A lone tryptophan lay on the β-sheet of Escherichia coli cold shock-like protein CspC, beside a patch of phenylalanines ringed by lysines. That surface was the target for a nanobody (VHH).

Target sequence: AKIKGQVKWFNESKGFGFITPADGSKDVFVHFSAIQGNGFKTLAEGQNVEFEIQDGQKGPAAVNVTAI

Starting nanobody: QVQLQESGGGLVQAGGSLRLSCTTSGFSSGIYVDSWFRQAPGEEREFVGAISNLDGSTDYADSVEGRFTISRDNAKNTFYLQMNSLKTEDTAVYYCARDPFVYKPNGEWEEYEVWGQGTQVTVSS

Backbone model:
Amino acid sequence: AKIKGQVKWFNESKGFGFITPADGSKDVFVHFSAIQGNGFKTLAEGQNVEFEIQDGQKGPAAVNVTAI
Amino acid sequence: QVQLQESGGGLVQAGGSLRLSCTTSGFSSGIYVDSWFRQAPGEEREFVGAISNLDGSTDYADSVEGRFTISRDNAKNTFYLQMNSLKTEDTAVYYCARDPFVYKPNGEWEEYEVWGQGTQVTVSS
Repeated sequence: AKIKGQVKWFNESKGFGFITPADGSKDVFVHFSAIQGNGFKTLAEGQNVEFEIQDGQKGPAAVNVTAI
Repeated sequence: QVQLQESGGGLVQAGGSLRLSCTTSGFSSGIYVDSWFRQAPGEEREFVGAISNLDGSTDYADSVEGRFTISRDNAKNTFYLQMNSLKTEDTAVYYCARDPFVYKPNGEWEEYEVWGQGTQVTVSS
């Protein structure tokens, strides 16, 4: 199920950053390839998002990230 | 001690091709975003492109898209910049960089940026 969070920061050139989940859980890595939508695949600091967490051996990463 | 070392720079005629290598060592397991930047005399360092080890996705600056390709060889701990259809405007010192993101047992991320020392690419007309 999707959860809500806020973009902590995002490096637009390199295409990565972190999301802070609204439920107080630890920050989650986000890569531009996880951002849903056509065109520009960037996020703004402070942007509210919905996303899913994919837990892997390299740590939690966001998938299916949409702006709200 | 983490290290990046560029190689493969040199002089090439316009329209030609050149492949740069960035050999990596000393990194612990994690998410890496590997990138290339360049800097011409009197200019600021400019993003060229990046590749993620999470899913292999790449991103390129508009000025090089369609001409440059980033790839990775995990067995050699090396990532590459293939430069085709070179222009005199591509003349610069090229730097490789790695941004590791290491998830720690306490739930915090360790992240930092590492740069190589640069390799000169000169494109003659």

All structures and shifts in binding were computed from modelled interfaces, and none was measured. Numbering is sequential along each chain and follows no antibody scheme. Residues are the nanobody's unless assigned to the target, and the parent sequence means the best one at the time.

## Design 1

V33I changed a CDR1 residue resting on target F16, and F101L a CDR3 residue covering target F16, F18 and F29. The predicted effect on binding was slightly favorable, and both changes entered the parent sequence.

I33 and L101 kept the same partners, while E108 gained a salt bridge to target K26 and E111 reached target F16. The aliphatic pair may have fitted the aromatic patch a little better.

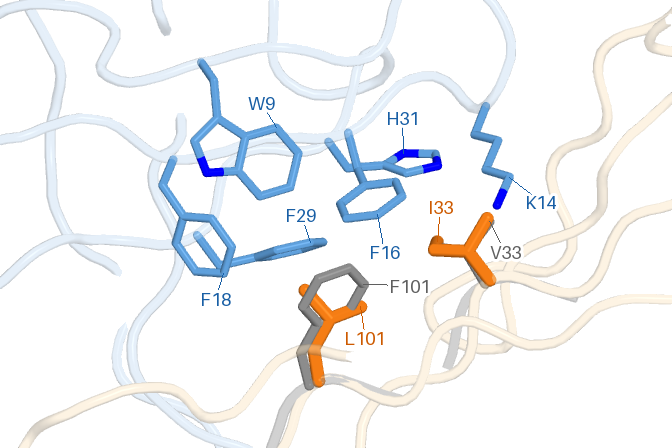
V33I and F101L near target F16, F18 and F29, with old side chains gray, new ones orange and target residues blue. In every panel, a dashed line is a polar contact in that particular model; a bond that most other predictions lack is treated as absent in the text.

## Design 2

I33V shortened the side chain on target F16, S52F replaced a CDR2 serine against target H31, and K104H altered a residue without a steady partner. What this variant did to predicted binding was reduce it sharply.

V33 touched target K14 and F16, F52 touched target F29 and H31, and H104 stayed free. Both I31 and L54 lost target F29, and framework F47 lost target K14. The new packing may have come at its neighbors' expense.

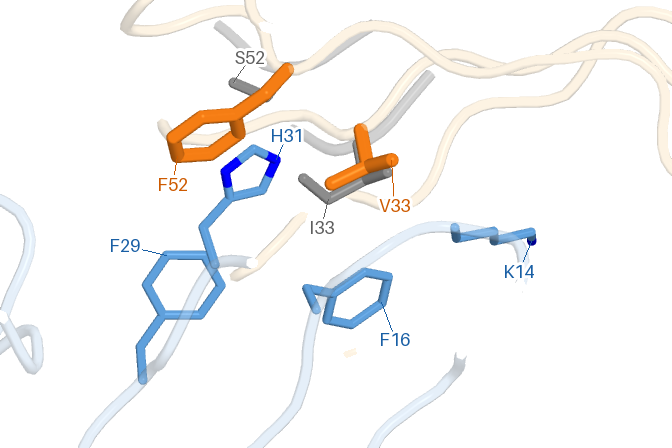
I33V and S52F beside target K14, F16, F29 and H31.

## Design 3

G30Q added a side chain where CDR1 grazed target K58, and E111I removed a CDR3 charge lying on target F16. Modelled binding after these changes was reduced.

Q30 came no closer to engaging the lysine. I111 settled on target W9 and F18, but D99 lost target F16 and E108 lost its salt bridge, which perhaps outweighed the added hydrophobic contact.

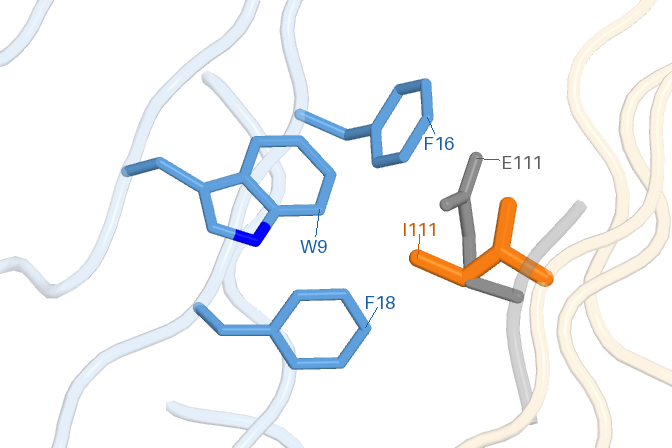
E111I with target W9, F16 and F18.

## Design 4

Y32L replaced a CDR1 tyrosine that made no lasting target contact, and I33V trimmed the residue on target F16. The result was predicted to be a worse binder.

L32 remained unengaged and V33 still met target F16. S57 gained a hydrogen bond to target H31, but F47 left target K14 and E111 left target F16. Isoleucine's extra carbon may have supported the surrounding packing.

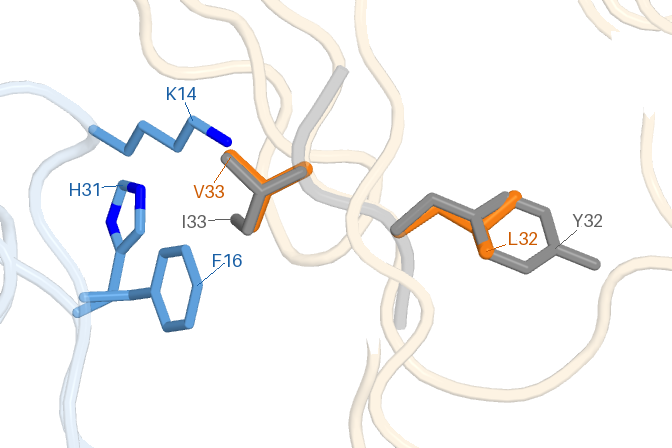
Y32L and I33V near target K14, F16 and H31.

## Design 5

Y32L, at the unengaged tyrosine, and I33V, over target F16, were joined by L101F, where leucine covered target F16, F18 and F29. Judged against the parent sequence, the three conferred diminished binding in the model.

F101 and V33 kept those partners and L32 found none. The losses of design 4 recurred, and the E108 salt bridge also went. Restoring the ring at position 101 thus did not rescue the other two changes.

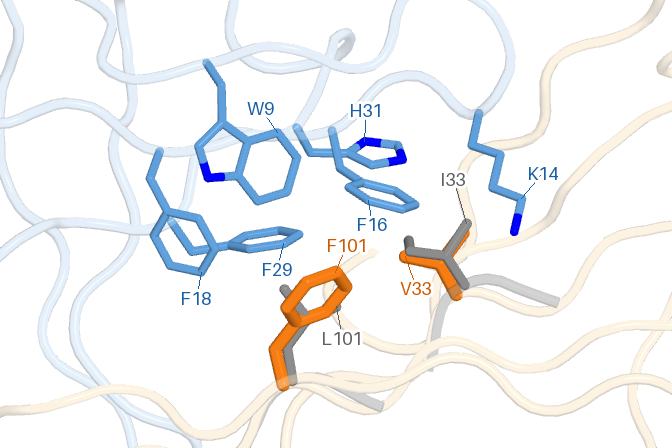
L101F and I33V against target F16, F18 and F29.

## Design 6

S35Y enlarged a CDR1 serine that brushed target K14. In CDR3, Y103D replaced a ring on target G59 and P60, while W109Y replaced one that lay across target F18, F29, G59 and P60 and hydrogen-bonded to the target D27 backbone. The computed effect on binding was strongly detrimental.

The nanobody could not be placed reliably, so its new contacts were unknown. Target glycine and proline offer a shallow surface suited to broad rings, and removing one ring while shrinking another plausibly undermined that fit.

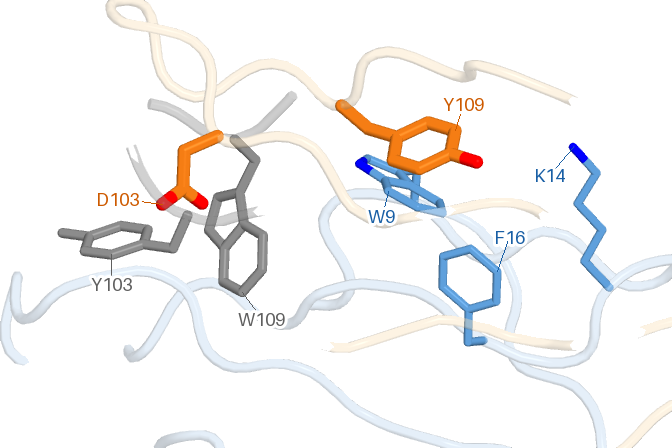
W109Y and Y103D with target W9, K14 and F16, the old binder laid onto the new pose.

## Design 7

G30E in CDR1 and N53M in CDR2 changed two residues that only skimmed target K58. Relative to the parent sequence, this variant greatly reduced predicted binding.

No dependable arrangement emerged to explain why. An acid beside a lysine looks attractive, but the loop may have needed glycine's small size or backbone freedom.

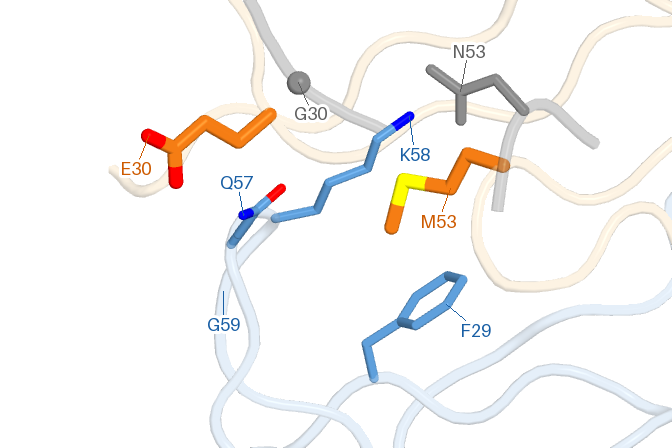
G30E and N53M near target F29, Q57, K58 and G59.

## Design 8

S52F replaced the serine on target H31, N106D a CDR3 residue with a backbone hydrogen bond to target K26, and E111H the glutamate on target F16. Predicted binding after these changes was improved, and all three joined the parent sequence.

F52 spanned target F29 and H31, though L54 lost the former, and H111 spanned target W9 and F16. D106 retained only a glancing contact with target K26. Added ring-to-ring packing was the likely gain, but no change was isolated, and S52F had also appeared in the much poorer design 2.

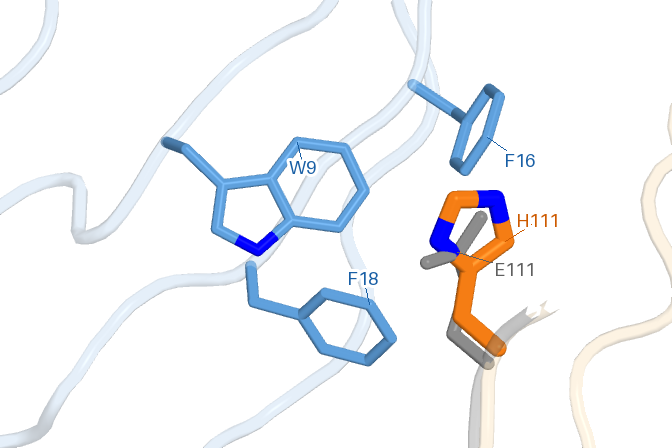
E111H beside target W9, F16 and F18.

## Design 9

I33V shortened the contact with target F16, S57Q lengthened a CDR2 residue on target F32, and E113W removed a CDR3 salt bridge to target K14. The model marked this as a far worse binder.

The complex was too uncertain for contacts to be read. Tryptophan cannot balance a lysine's charge, which probably contributed, although every design that restored V33 had also fallen behind.

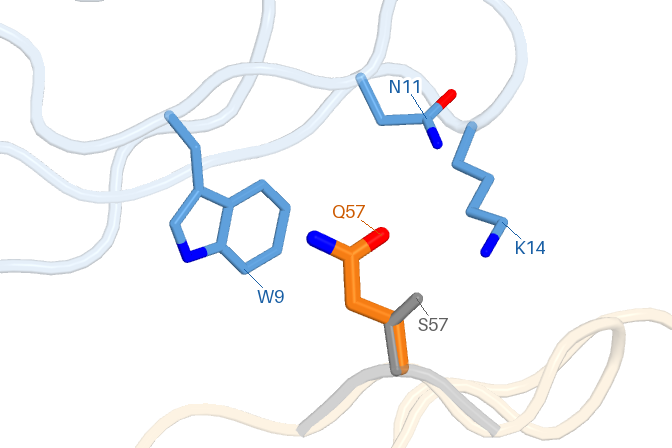
S57Q with target W9, N11 and K14, the old binder superimposed on the new pose.

## Design 10

T58L changed a CDR2 residue at the fringe of target F32, and H111A removed the ring lying on target W9 and F16. Against the parent sequence, the pair conferred weaker predicted binding.

L58 stayed marginal, while A111 lost the tryptophan and scarcely reached target F16 and F18. I31 also lost target F29, and L101 lost target F18. Alanine was probably too short to cover this end of the patch, and new backbone hydrogen bonds to target K26 and P60 did not compensate.

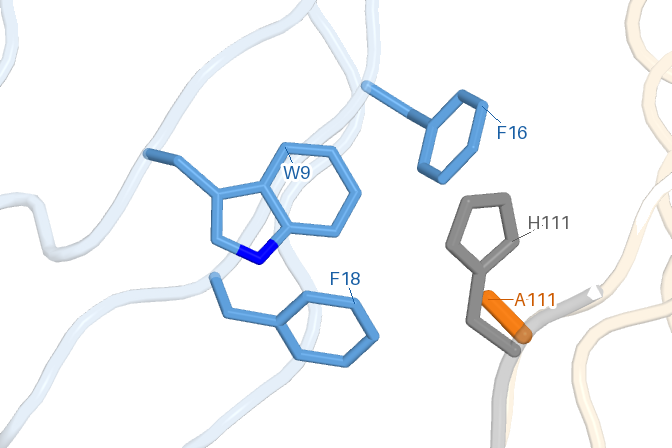
H111A near target W9, F16 and F18.

## Design 11

S29D and Y32L in CDR1, with P100E in CDR3, changed residues that had no steady hold on the target. The predicted effect on binding was favorable, and all three were carried into the parent sequence.

D29 just reached target K58, while L32 and E100 stayed unengaged. L54 lost target K58, and D55 lost its hydrogen bond to target S33. The contacts did not explain the gain, though longer-range attraction to the target's lysines or altered loop shape might. Y32L was tolerable here, casting more suspicion on I33V in designs 4 and 5.

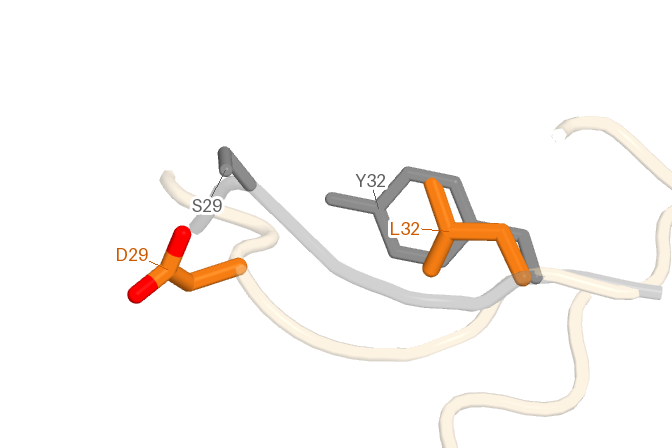
S29D and Y32L, with no target residue near enough to draw.

## Design 12

F52Q removed the ring on target F29 and H31, and D55H changed a CDR2 residue lightly touching target S33. W109F shrank the tryptophan spanning target F18, D27, F29, G59 and P60. What this variant did to modelled binding was lower it greatly.

Q52 kept only target H31, and H55 stayed peripheral. F109 held most of its packing but, lacking the indole NH, lost the hydrogen bond to the target D27 backbone. G30 lost a backbone hydrogen bond to target K58, and H111 slipped from target W9. Reduced aromatic cover and the missing bonds probably shared the blame.

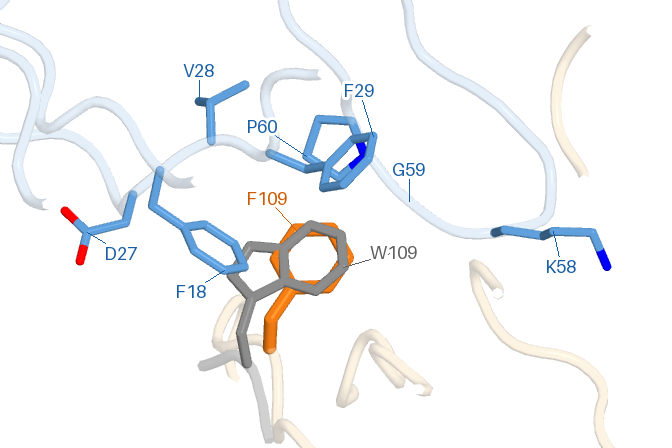
W109F among target F18, D27, F29, G59 and P60.

## Design 13

D29W replaced the acid grazing target K58, G30Y the glycine with a backbone hydrogen bond to that lysine, and Y103D the ring on target G59 and P60. Expected binding after these changes was much reduced.

The model found no trustworthy placement. Two bulky rings may have crowded CDR1, and aspartate was a poor substitute for tyrosine's flat face, as suspected in design 6.

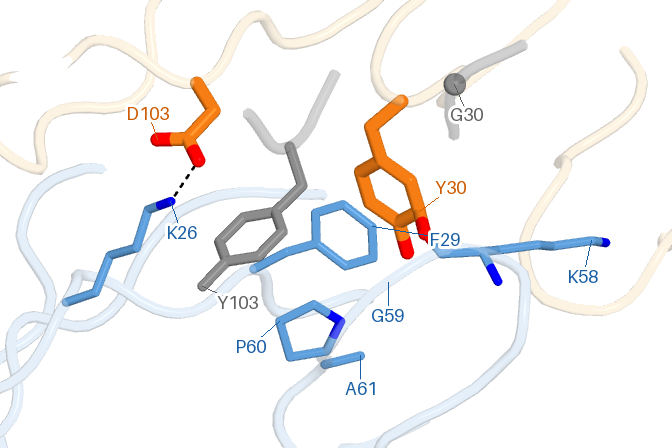
G30Y and Y103D near target K58, G59 and P60.

## Design 14

I33E put a charge where isoleucine met target F16. D99L replaced a CDR3 acid that touched target F16 and formed a salt bridge with target K14, and Y103H shrank the ring on target G59 and P60. This was predicted to be a far worse binder.

Again the binding geometry was unresolved. Placing an acid against a phenylalanine and a hydrocarbon against a lysine likely mismatched both sites.

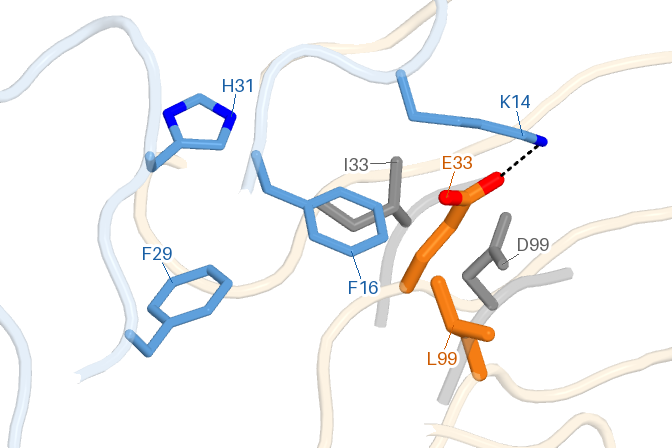
I33E and D99L beside target K14, F16, F29 and H31.

## What the predictions favored

Design 11 was the best overall, carrying S29D, Y32L, V33I, S52F, P100E, F101L, N106D and E111H. Its predicted binding was far better than the starting nanobody's, with moderate confidence in the interface.

Final sequence: QVQLQESGGGLVQAGGSLRLSCTTSGFSDGILIDSWFRQAPGEEREFVGAIFNLDGSTDYADSVEGRFTISRDNAKNTFYLQMNSLKTEDTAVYYCARDELVYKPDGEWEHYEVWGQGTQVTVSS

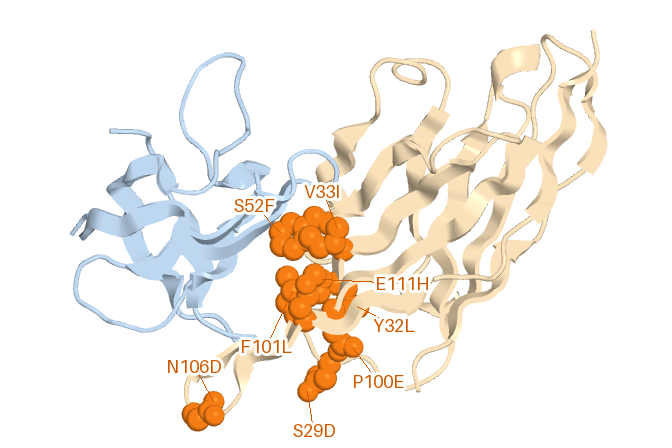
The whole final complex, with the target pale blue, the binder pale orange and side chains differing from the start as orange spheres.

The predictions favored aliphatic side chains at the center of the aromatic patch, with I33 on target F16, L101 across target F16, F18 and F29, and I31 against target F29. Around them they favored rings: F52 on target F29 and H31, H111 on target W9 and F16, Y103 on target G59 and P60, and W109 combining broad packing with a hydrogen bond to the target D27 backbone. Acids met the rim, with D99 and E113 paired to target K14 and E108 to target K26.

The changes to avoid, by these predictions, were adding a side chain at G30, shortening or charging I33, shrinking or removing those rings, and replacing the acids at target K14 with hydrophobic residues. Because changes always came in groups, each single-position preference remained an inference.